Side-chain changes in a minibinder against an AIG2-like protein

The target is a gamma-glutamylcyclotransferase AIG2-like domain-containing protein from Burkholderiales, or possibly one domain of it: MPEPSTPPEPCFAAAPERRVFVYGTLRRGGSNDIRRFGPPPARHVADGVVDGVLYDLGAYPGLVLGGGGPVRGEVHAVTAELERQLDRLEEVREDDDGEYRRRRVAVRTEAGGTLDCLVYEIHPSRIAGRPVIGGGDWLAHVADRRPPAV

The starting design is a 71-residue minibinder: QASKRTLRERLEKLSPPSPARRLLRTAFELGLIPDDFDIDEAEEKVEEIAEKYGGDKDEFMEALEALRKAQ

Predicted complex (target, then binder):
């Protein structure tokens, strides 16, 4: 059953769109691909990088902003409802003591320029003793890593 | 159907974060587990939950057992 493609949705660039940078399991092709959440689902805006250190927490990664090389990810436009859903998934707390913390970051896009985005930074208490992902790319790291022993 | 603590209540009250907790929270956010289920009810439906998630039922069983043991 062919579905005609919907008209292209407007780019969010001209309105105060909500942009989220995802760098781990929420990336397209990741284990919790962001497009599964909603509705309405997130819409891909750009690929890009931020400066930081990416840590391997086993089933998912954590990003600490600053101090490191490029960490690869994606910018998605999201609705307020989807943003609230992501906050719940990431266990964000108003006292900033959840597993992840809401931060704002300037994402350097592959097209050039930057986009101001929400990012979920791992709480510093969760990275003690965790390996650094030197390449800064969760999906590449997982593809190189053999599945954990069961 | 006993009036037991729901699985969602256990997740929210039984820190710390863990892979098991994140897996189950993700399933809730995808609408795969009713909010009023307890652990036993989730175990009874585990094959359906895992299939809709796109994962292995053993992964979910391990997560449910890890949460049960955290009590």
């Amino acid at each position: 059953m062919p579905e005609p493609s919907t008209p292209p949705e407007p780019c969010f660039a001209a309105a105060p769109e909500r942009r989220v940078f995802v760098y781990g399991t929420l990336r397209r092709g990741g284990s919790n691909d962001i497009r599964r959440f909603g509705p309405p689902p997130a819409r891909h805006v750009a690929d890009g990088v931020v400066d930081g250190v990416l840590y391997d927490l086993g089933a998912y990664p954590g990003l600490v902003l600053g101090g490191g090389g490029p960490v690869r990810g994606e910018v998605h436009a999201v609705t307020a409802e989807l943003e609230r859903q992501l906050d719940r998934l990431e266990e964000v707390r108003e006292d900033d003591d959840g597993e992840y913390r809401r931060r704002r970051v300037a994402v350097r896009t592959e097209a050039g320029g930057t986009l101001d985005c929400l990012v979920y930074e791992i709480h510093p208490s969760r990275i003690a003793g965790r390996p650094v992902i030197g390449g800064g790319d969760w999906l590449a790291h997982v593809a190189d890593r053999r599945p954990p022993a069961v | 159907q006993a009036s037991k603590r729901t699985l969602r209540e256990r997740l929210e009250k039984l820190s710390p974060p863990s892979p098991a907790r994140r897996l189950l929270r993700t399933a809730f956010e995808l609408g795969l587990i009713p909010d009023d289920f307890d652990i036993d009810e989730a175990e009874e439906k585990v094959e359906e939950i895992a299939e809709k998630y796109g994962g292995d039922k053993d992964e979910f069983m391990e997560a449910l057992e890890a949460l049960r043991k955290a009590q």

The site on the target combines acidic residues (Glu90, Glu91, Glu99), basic ones (Arg36, Arg88, Arg126), polar ones (Asn32, Gln85) and the nonpolar surfaces of Phe37, Tyr60 and Leu89. The starting binder meets it mainly with helix 2, helped by the preceding loop and helix 3. All structures and outcomes here are computed predictions, not laboratory measurements. Each step makes changes to the binder and is compared with the current lead, the best design up to that point.

What do p.Pro17Glu in the loop and p.Leu30Lys in helix 2 do? The design ranks far lower, and no reliable pose is predicted. In the current lead, Pro17 rests against target Glu99, and Leu30 against target Arg36 and Phe37. Both replacements may spoil that fit, and each also brings like charges together.

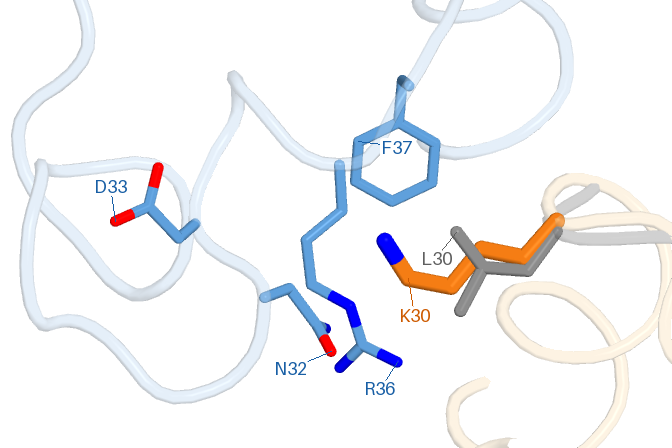
Binder p.Leu30Lys overlaid on the earlier pose near target Arg36 and Phe37, with the old side chain gray, the new one orange and target residues blue. Here and below, any dashes link polar atoms that lie close in one sampled model; a bond that most other predictions lack is treated as absent in the text.

How does p.Arg25His in helix 2 fare with p.Tyr53Phe in helix 3? This pair ranks far lower, leaving the binder's placement uncertain. Binder Arg25 lies along target Leu89 and forms a salt bridge with target Glu91, while binder Tyr53 hydrogen-bonds to target Asn32. Histidine may be too short to cover the same surface, and phenylalanine lacks tyrosine's hydroxyl, so either could be responsible.

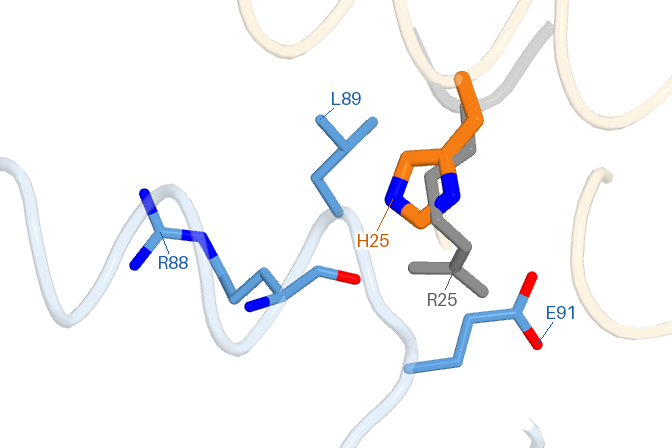
Binder p.Arg25His beside target Arg88, Leu89 and Glu91.

What follows from p.Ser18Lys, p.Arg21His and p.Arg22Trp, around the start of helix 2? The rank is much lower, with no dependable complex. Binder Ser18 only grazes target Tyr60, but the arginines at 21 and 22 pair with target Glu91 and Glu90, respectively. Mostly neutral rings probably make poor substitutes opposite these acids.

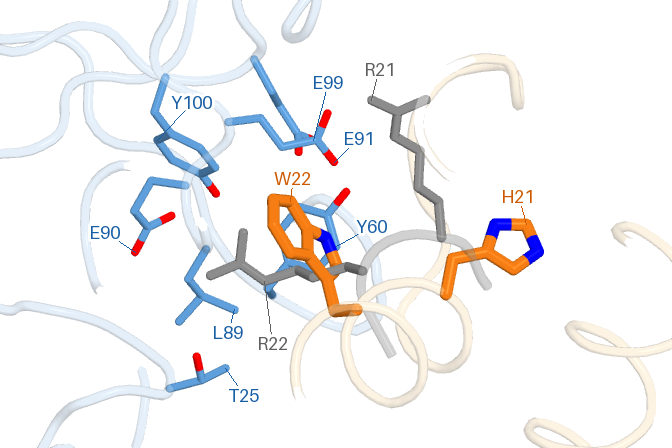
Binder p.Arg22Trp and p.Arg21His overlaid on the earlier pose near target Tyr60, Glu90 and Glu91.

Where do p.Thr26Gln and p.Glu29Asn, further along helix 2, leave the design? It ranks far lower and cannot be placed with confidence. Binder Thr26 sits against target Phe37 and Leu89, and binder Glu29 against target Phe37, Gln85 and Arg88, with a salt bridge to the last. Glutamine may crowd the first spot, or asparagine may cover the second poorly.

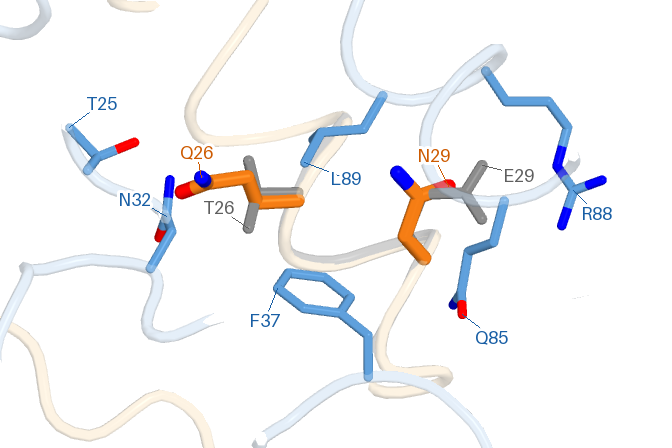
Binder p.Glu29Asn and p.Thr26Gln on the earlier pose, facing target Phe37, Gln85, Arg88 and Leu89.

What happens with p.Arg21Ile and p.Arg22Lys? Together they rank far lower, without a trustworthy pose. Isoleucine cannot keep the salt bridge to target Glu91. Lysine retains a positive charge for target Glu90 but lacks arginine's flat guanidinium group, which may matter against target Tyr60.

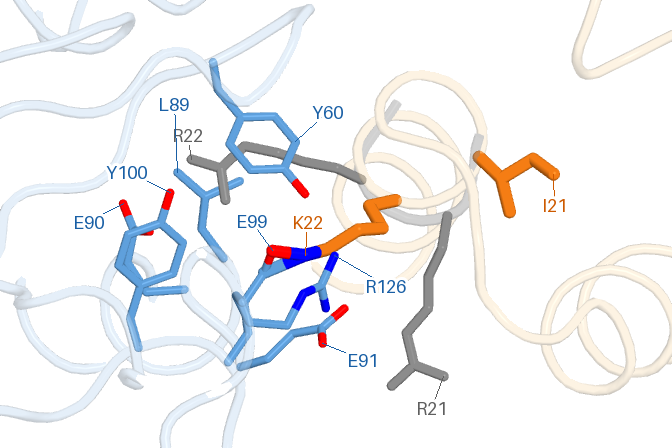
Binder p.Arg22Lys and p.Arg21Ile near target Tyr60, Glu90 and Glu91.

How do p.Arg21Leu and p.Glu29Lys compare with the current lead? They rank much lower, and the pose is unresolved. Leucine gives up the charge that meets target Glu91, while lysine puts a positive charge where glutamate paired with target Arg88. Lost attraction and new repulsion are both plausible causes.

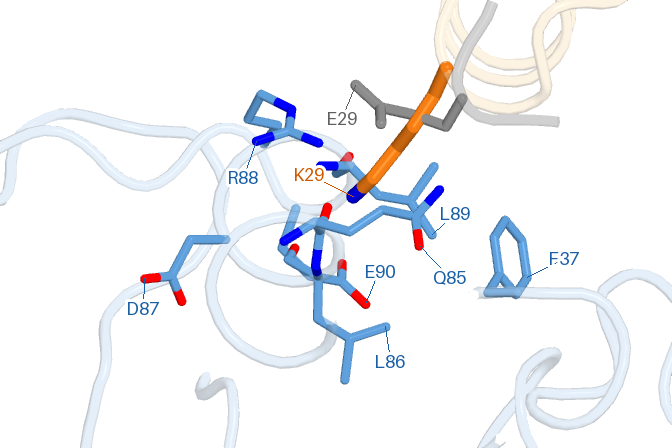
Binder p.Glu29Lys on the earlier pose near target Phe37, Gln85 and Arg88.

What if p.Arg21Leu comes with p.Pro17Met instead? The result again ranks far lower, with no clear placement. The salt bridge to target Glu91 is no longer possible from position 21, and flexible methionine replaces the rigid proline beside target Glu99. Suspicion falls on the loss of binder Arg21, though no step so far changes it alone.

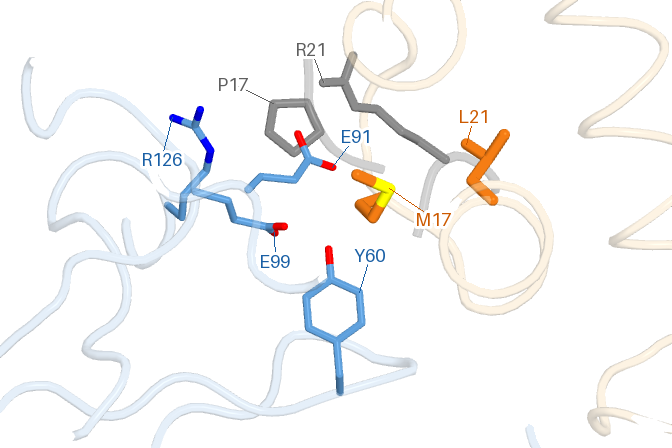
Binder p.Pro17Met and p.Arg21Leu on the earlier pose near target Glu91 and Glu99.

What comes of p.Ser18Asn, p.Thr26Ser and p.Phe28Ile? This design ranks higher and becomes the current lead. Binder Asn18 turns a glancing touch on target Tyr60 into a backbone hydrogen bond. Binder Ser26 trades threonine's packing against target Phe37 and Leu89 for a hydrogen bond to target Asn32. Position 28, in helix 2, has no lasting contact before or after. In the loop, binder Pro16 takes over from Pro17 against target Glu99 and gains a backbone hydrogen bond with target Arg126. The new polar contacts may explain the gain, but no single change can be credited.

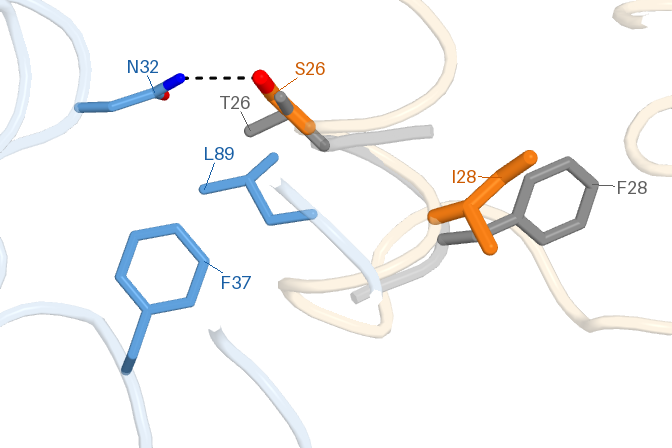
Binder p.Thr26Ser and p.Phe28Ile with target Asn32, Phe37 and Leu89.

How does that design respond to p.Pro16Tyr and p.Glu29Val? It ranks higher, and both changes carry forward. Binder Tyr16 gives up proline's backbone bond with target Arg126 but spreads across target Glu91, Gly98, Glu99 and Arg126, hydrogen-bonding to Glu91. Binder Val29 loses glutamate's salt bridge to target Arg88 and nestles against target Phe37, Gln85 and Arg88. That bridge is therefore dispensable here, perhaps because a compact nonpolar group suits the surface, or because the tyrosine compensates.

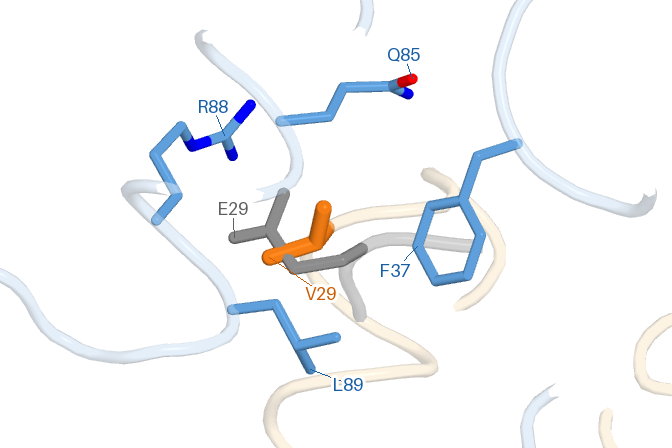
Binder p.Glu29Val among target Phe37, Gln85, Arg88 and Leu89.

What is the effect of p.Pro17Tyr and p.Pro19Gly, where the loop enters helix 2? The design ranks far lower, and its pose shifts. In the current lead, Pro17 lies against target Leu57, Tyr60 and Arg130, whereas the new tyrosine finds no stable partner. Position 19 only brushes the target either way. Binder Tyr16 also loses its hold on target Glu91 and Gly98, suggesting that one or both prolines keep the loop in shape.

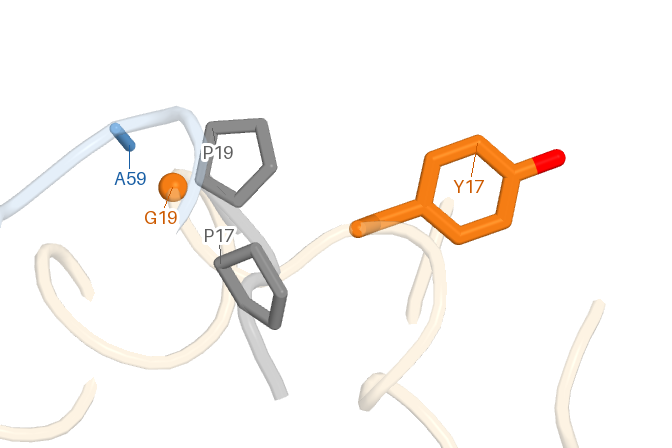
Binder p.Pro17Tyr and p.Pro19Gly near target Ala59, with the old binder overlaid on the new pose.

What about p.Ser26Asp, p.Leu30Asp and p.Tyr53Ser? These rank far lower and yield no reliable complex. Binder Ser26 and Tyr53 both hydrogen-bond to target Asn32, and binder Leu30 and Tyr53 both lean on target Arg36. An acid near that arginine might seem attractive, but short polar side chains probably cannot replace the packing of leucine and tyrosine.

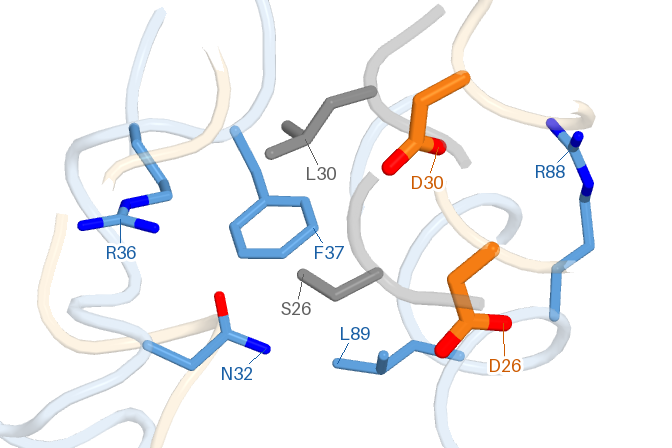
Binder p.Ser26Asp and p.Leu30Asp on the earlier pose near target Asn32, Arg36 and Phe37.

Where does a design with p.Tyr16Phe, p.Pro19Ala and p.Val29Ile land? It ranks far lower than the current lead. Binder Ile29 keeps valine's partners and adds target Leu89, while position 19 stays marginal. Binder Phe16, however, holds none of tyrosine's contacts, and binder Pro17 leaves target Leu57 and Tyr60. The tyrosine hydroxyl may anchor the loop through target Glu91, although losing the proline at 19 could also loosen it.

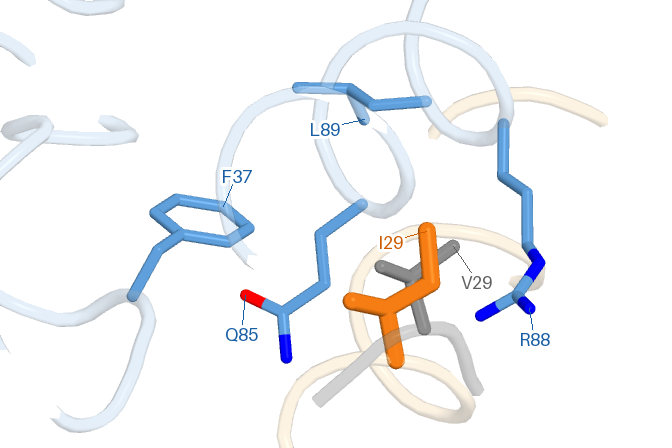
Binder p.Val29Ile with target Phe37, Gln85, Arg88 and Leu89.

How do two amides, p.Arg22Asn and p.Tyr53Gln, perform? A much lower rank results, and the pose is uncertain. Binder Arg22 hydrogen-bonds to target Thr25, rests on target Tyr60 and pairs with target Glu90, a set of roles that short, neutral asparagine is unlikely to fill. Glutamine can form hydrogen bonds but has no ring to lay against target Arg36.

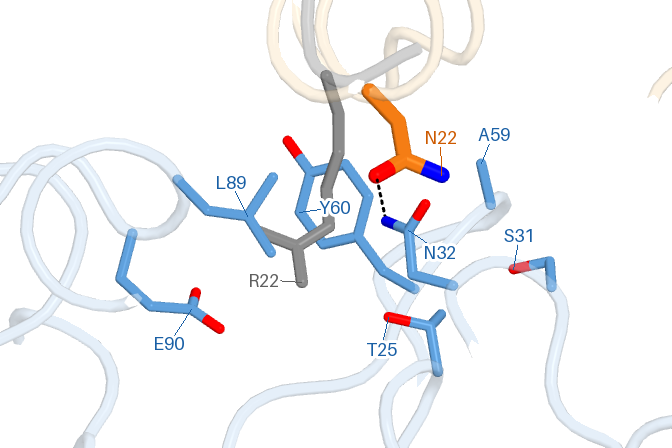
Binder p.Arg22Asn near target Thr25, Tyr60 and Glu90.

What do p.Tyr16Lys, p.Pro17Trp and p.Arg21Leu bring? The variant ranks far lower, with no convincing placement. It removes both the hydrogen bond from binder Tyr16 and the salt bridge from binder Arg21 to target Glu91, and puts a bulky ring where proline fits against target Leu57 and Tyr60. Any attraction between lysine and the nearby acids appears insufficient to compensate.

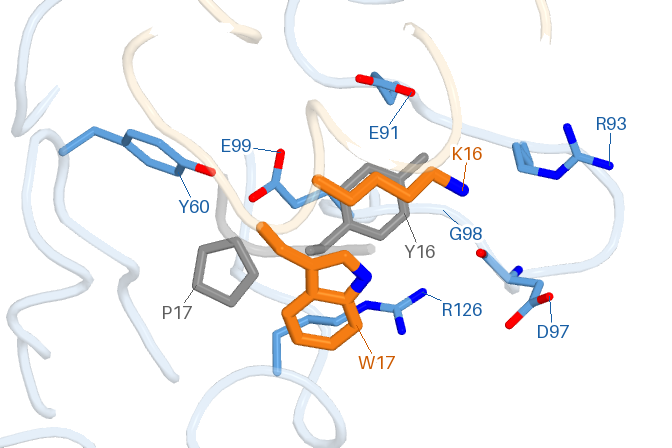
Binder p.Tyr16Lys and p.Pro17Trp on the earlier pose near target Tyr60, Glu91 and Glu99.

What results from p.Arg25Trp with p.Asp35Glu, in the loop after helix 2? The pair ranks higher and joins the current lead. Binder Trp25 loses arginine's salt bridge to target Glu91 but still covers target Leu89 and Glu91. It also reaches target Arg88 and hydrogen-bonds to the target backbone at Arg88 and Leu89. Binder Glu35, one carbon longer than an aspartate that had no lasting contact, forms a salt bridge with target Arg88. The broad ring, the longer acid or both may account for the gain.

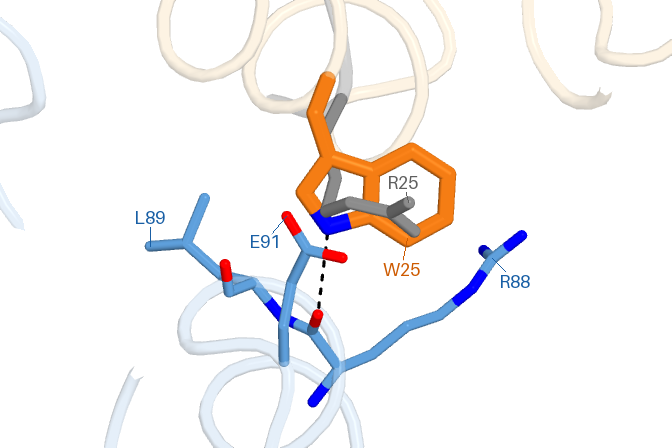
Binder p.Arg25Trp beside target Arg88, Leu89 and Glu91.

How does the combination of p.Arg22Glu, p.Trp25Arg and p.Glu35Val fare? It ranks far lower and has no dependable pose. Glutamate at 22 would face the like charge of target Glu90, the tryptophan's contacts are given up, and valine cannot pair with target Arg88. Earlier leads had arginine at 25 and no bridge from 35, so the charge reversal at 22 is the likeliest cause.

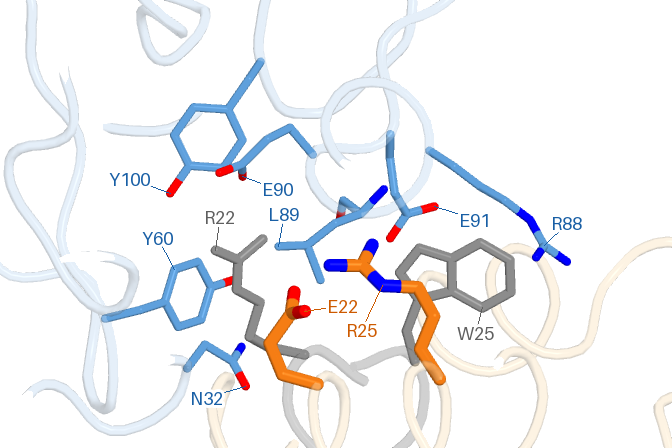
Binder p.Arg22Glu and p.Trp25Arg on the earlier pose near target Leu89, Glu90 and Glu91.

What happens with p.Pro17Ile, p.Pro19Met and p.Leu30Met? The rank is far lower, and the binder cannot be reliably placed. In the current lead, Pro17 meets target Leu57, Tyr60 and Arg126, Pro19 skims the target loop from Leu57 to Tyr60, and Leu30 rests on target Arg36 and Phe37. All the replacements are nonpolar, suggesting that shape or backbone rigidity matters beyond hydrophobic character.

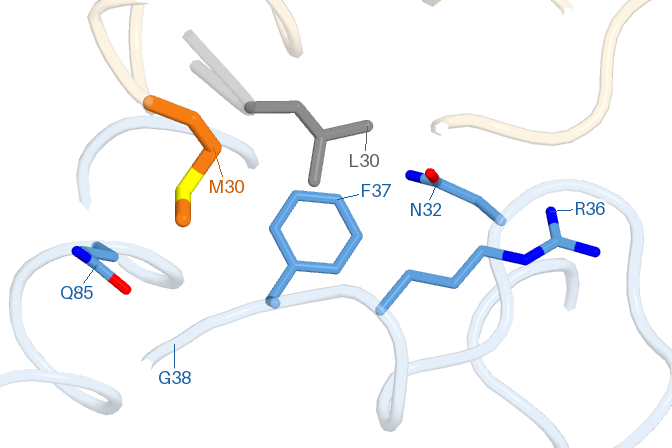
Binder p.Leu30Met near target Arg36 and Phe37.

The best design overall carries p.Pro16Tyr, p.Ser18Asn, p.Arg25Trp, p.Thr26Ser, p.Phe28Ile, p.Glu29Val and p.Asp35Glu. It ranks far higher than the start, and its interface is predicted with confidence.

Its sequence is: QASKRTLRERLEKLSYPNPARRLLWSAIVLGLIPEDFDIDEAEEKVEEIAEKYGGDKDEFMEALEALRKAQ

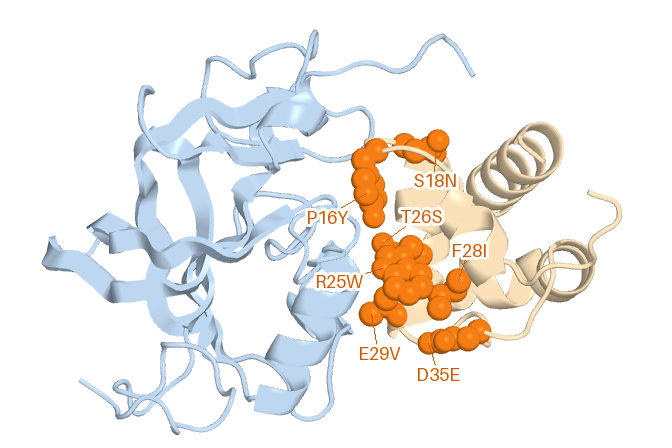
The final complex, with the target pale blue, the binder pale orange and side chains that differ from the start as orange spheres.

Against this target, the predictions favor arginines at binder positions 21 and 22, paired with target Glu91 and Glu90. In the preceding loop they favor tyrosine at 16 to bond with target Glu91, proline at 17 against target Leu57 and Tyr60, and asparagine at 18 beside that tyrosine, followed by proline at 19. Along helix 2 they favor tryptophan at 25 over target Arg88 and Leu89, a small polar serine at 26 for target Asn32, compact valine at 29 against target Gln85 and Arg88, and leucine at 30 on target Arg36 and Phe37. Glutamate at 35 reaches target Arg88, and tyrosine at 53 hydrogen-bonds to target Ser31 and Asn32.

Because the changes come in groups, each preference is an inference. On that basis, the predictions argue against replacing the binder's arginines at 21 and 22 or prolines at 17 and 19, stripping the hydroxyls from its tyrosines at 16 and 53, and placing a positive charge at 29 or either charge at 30.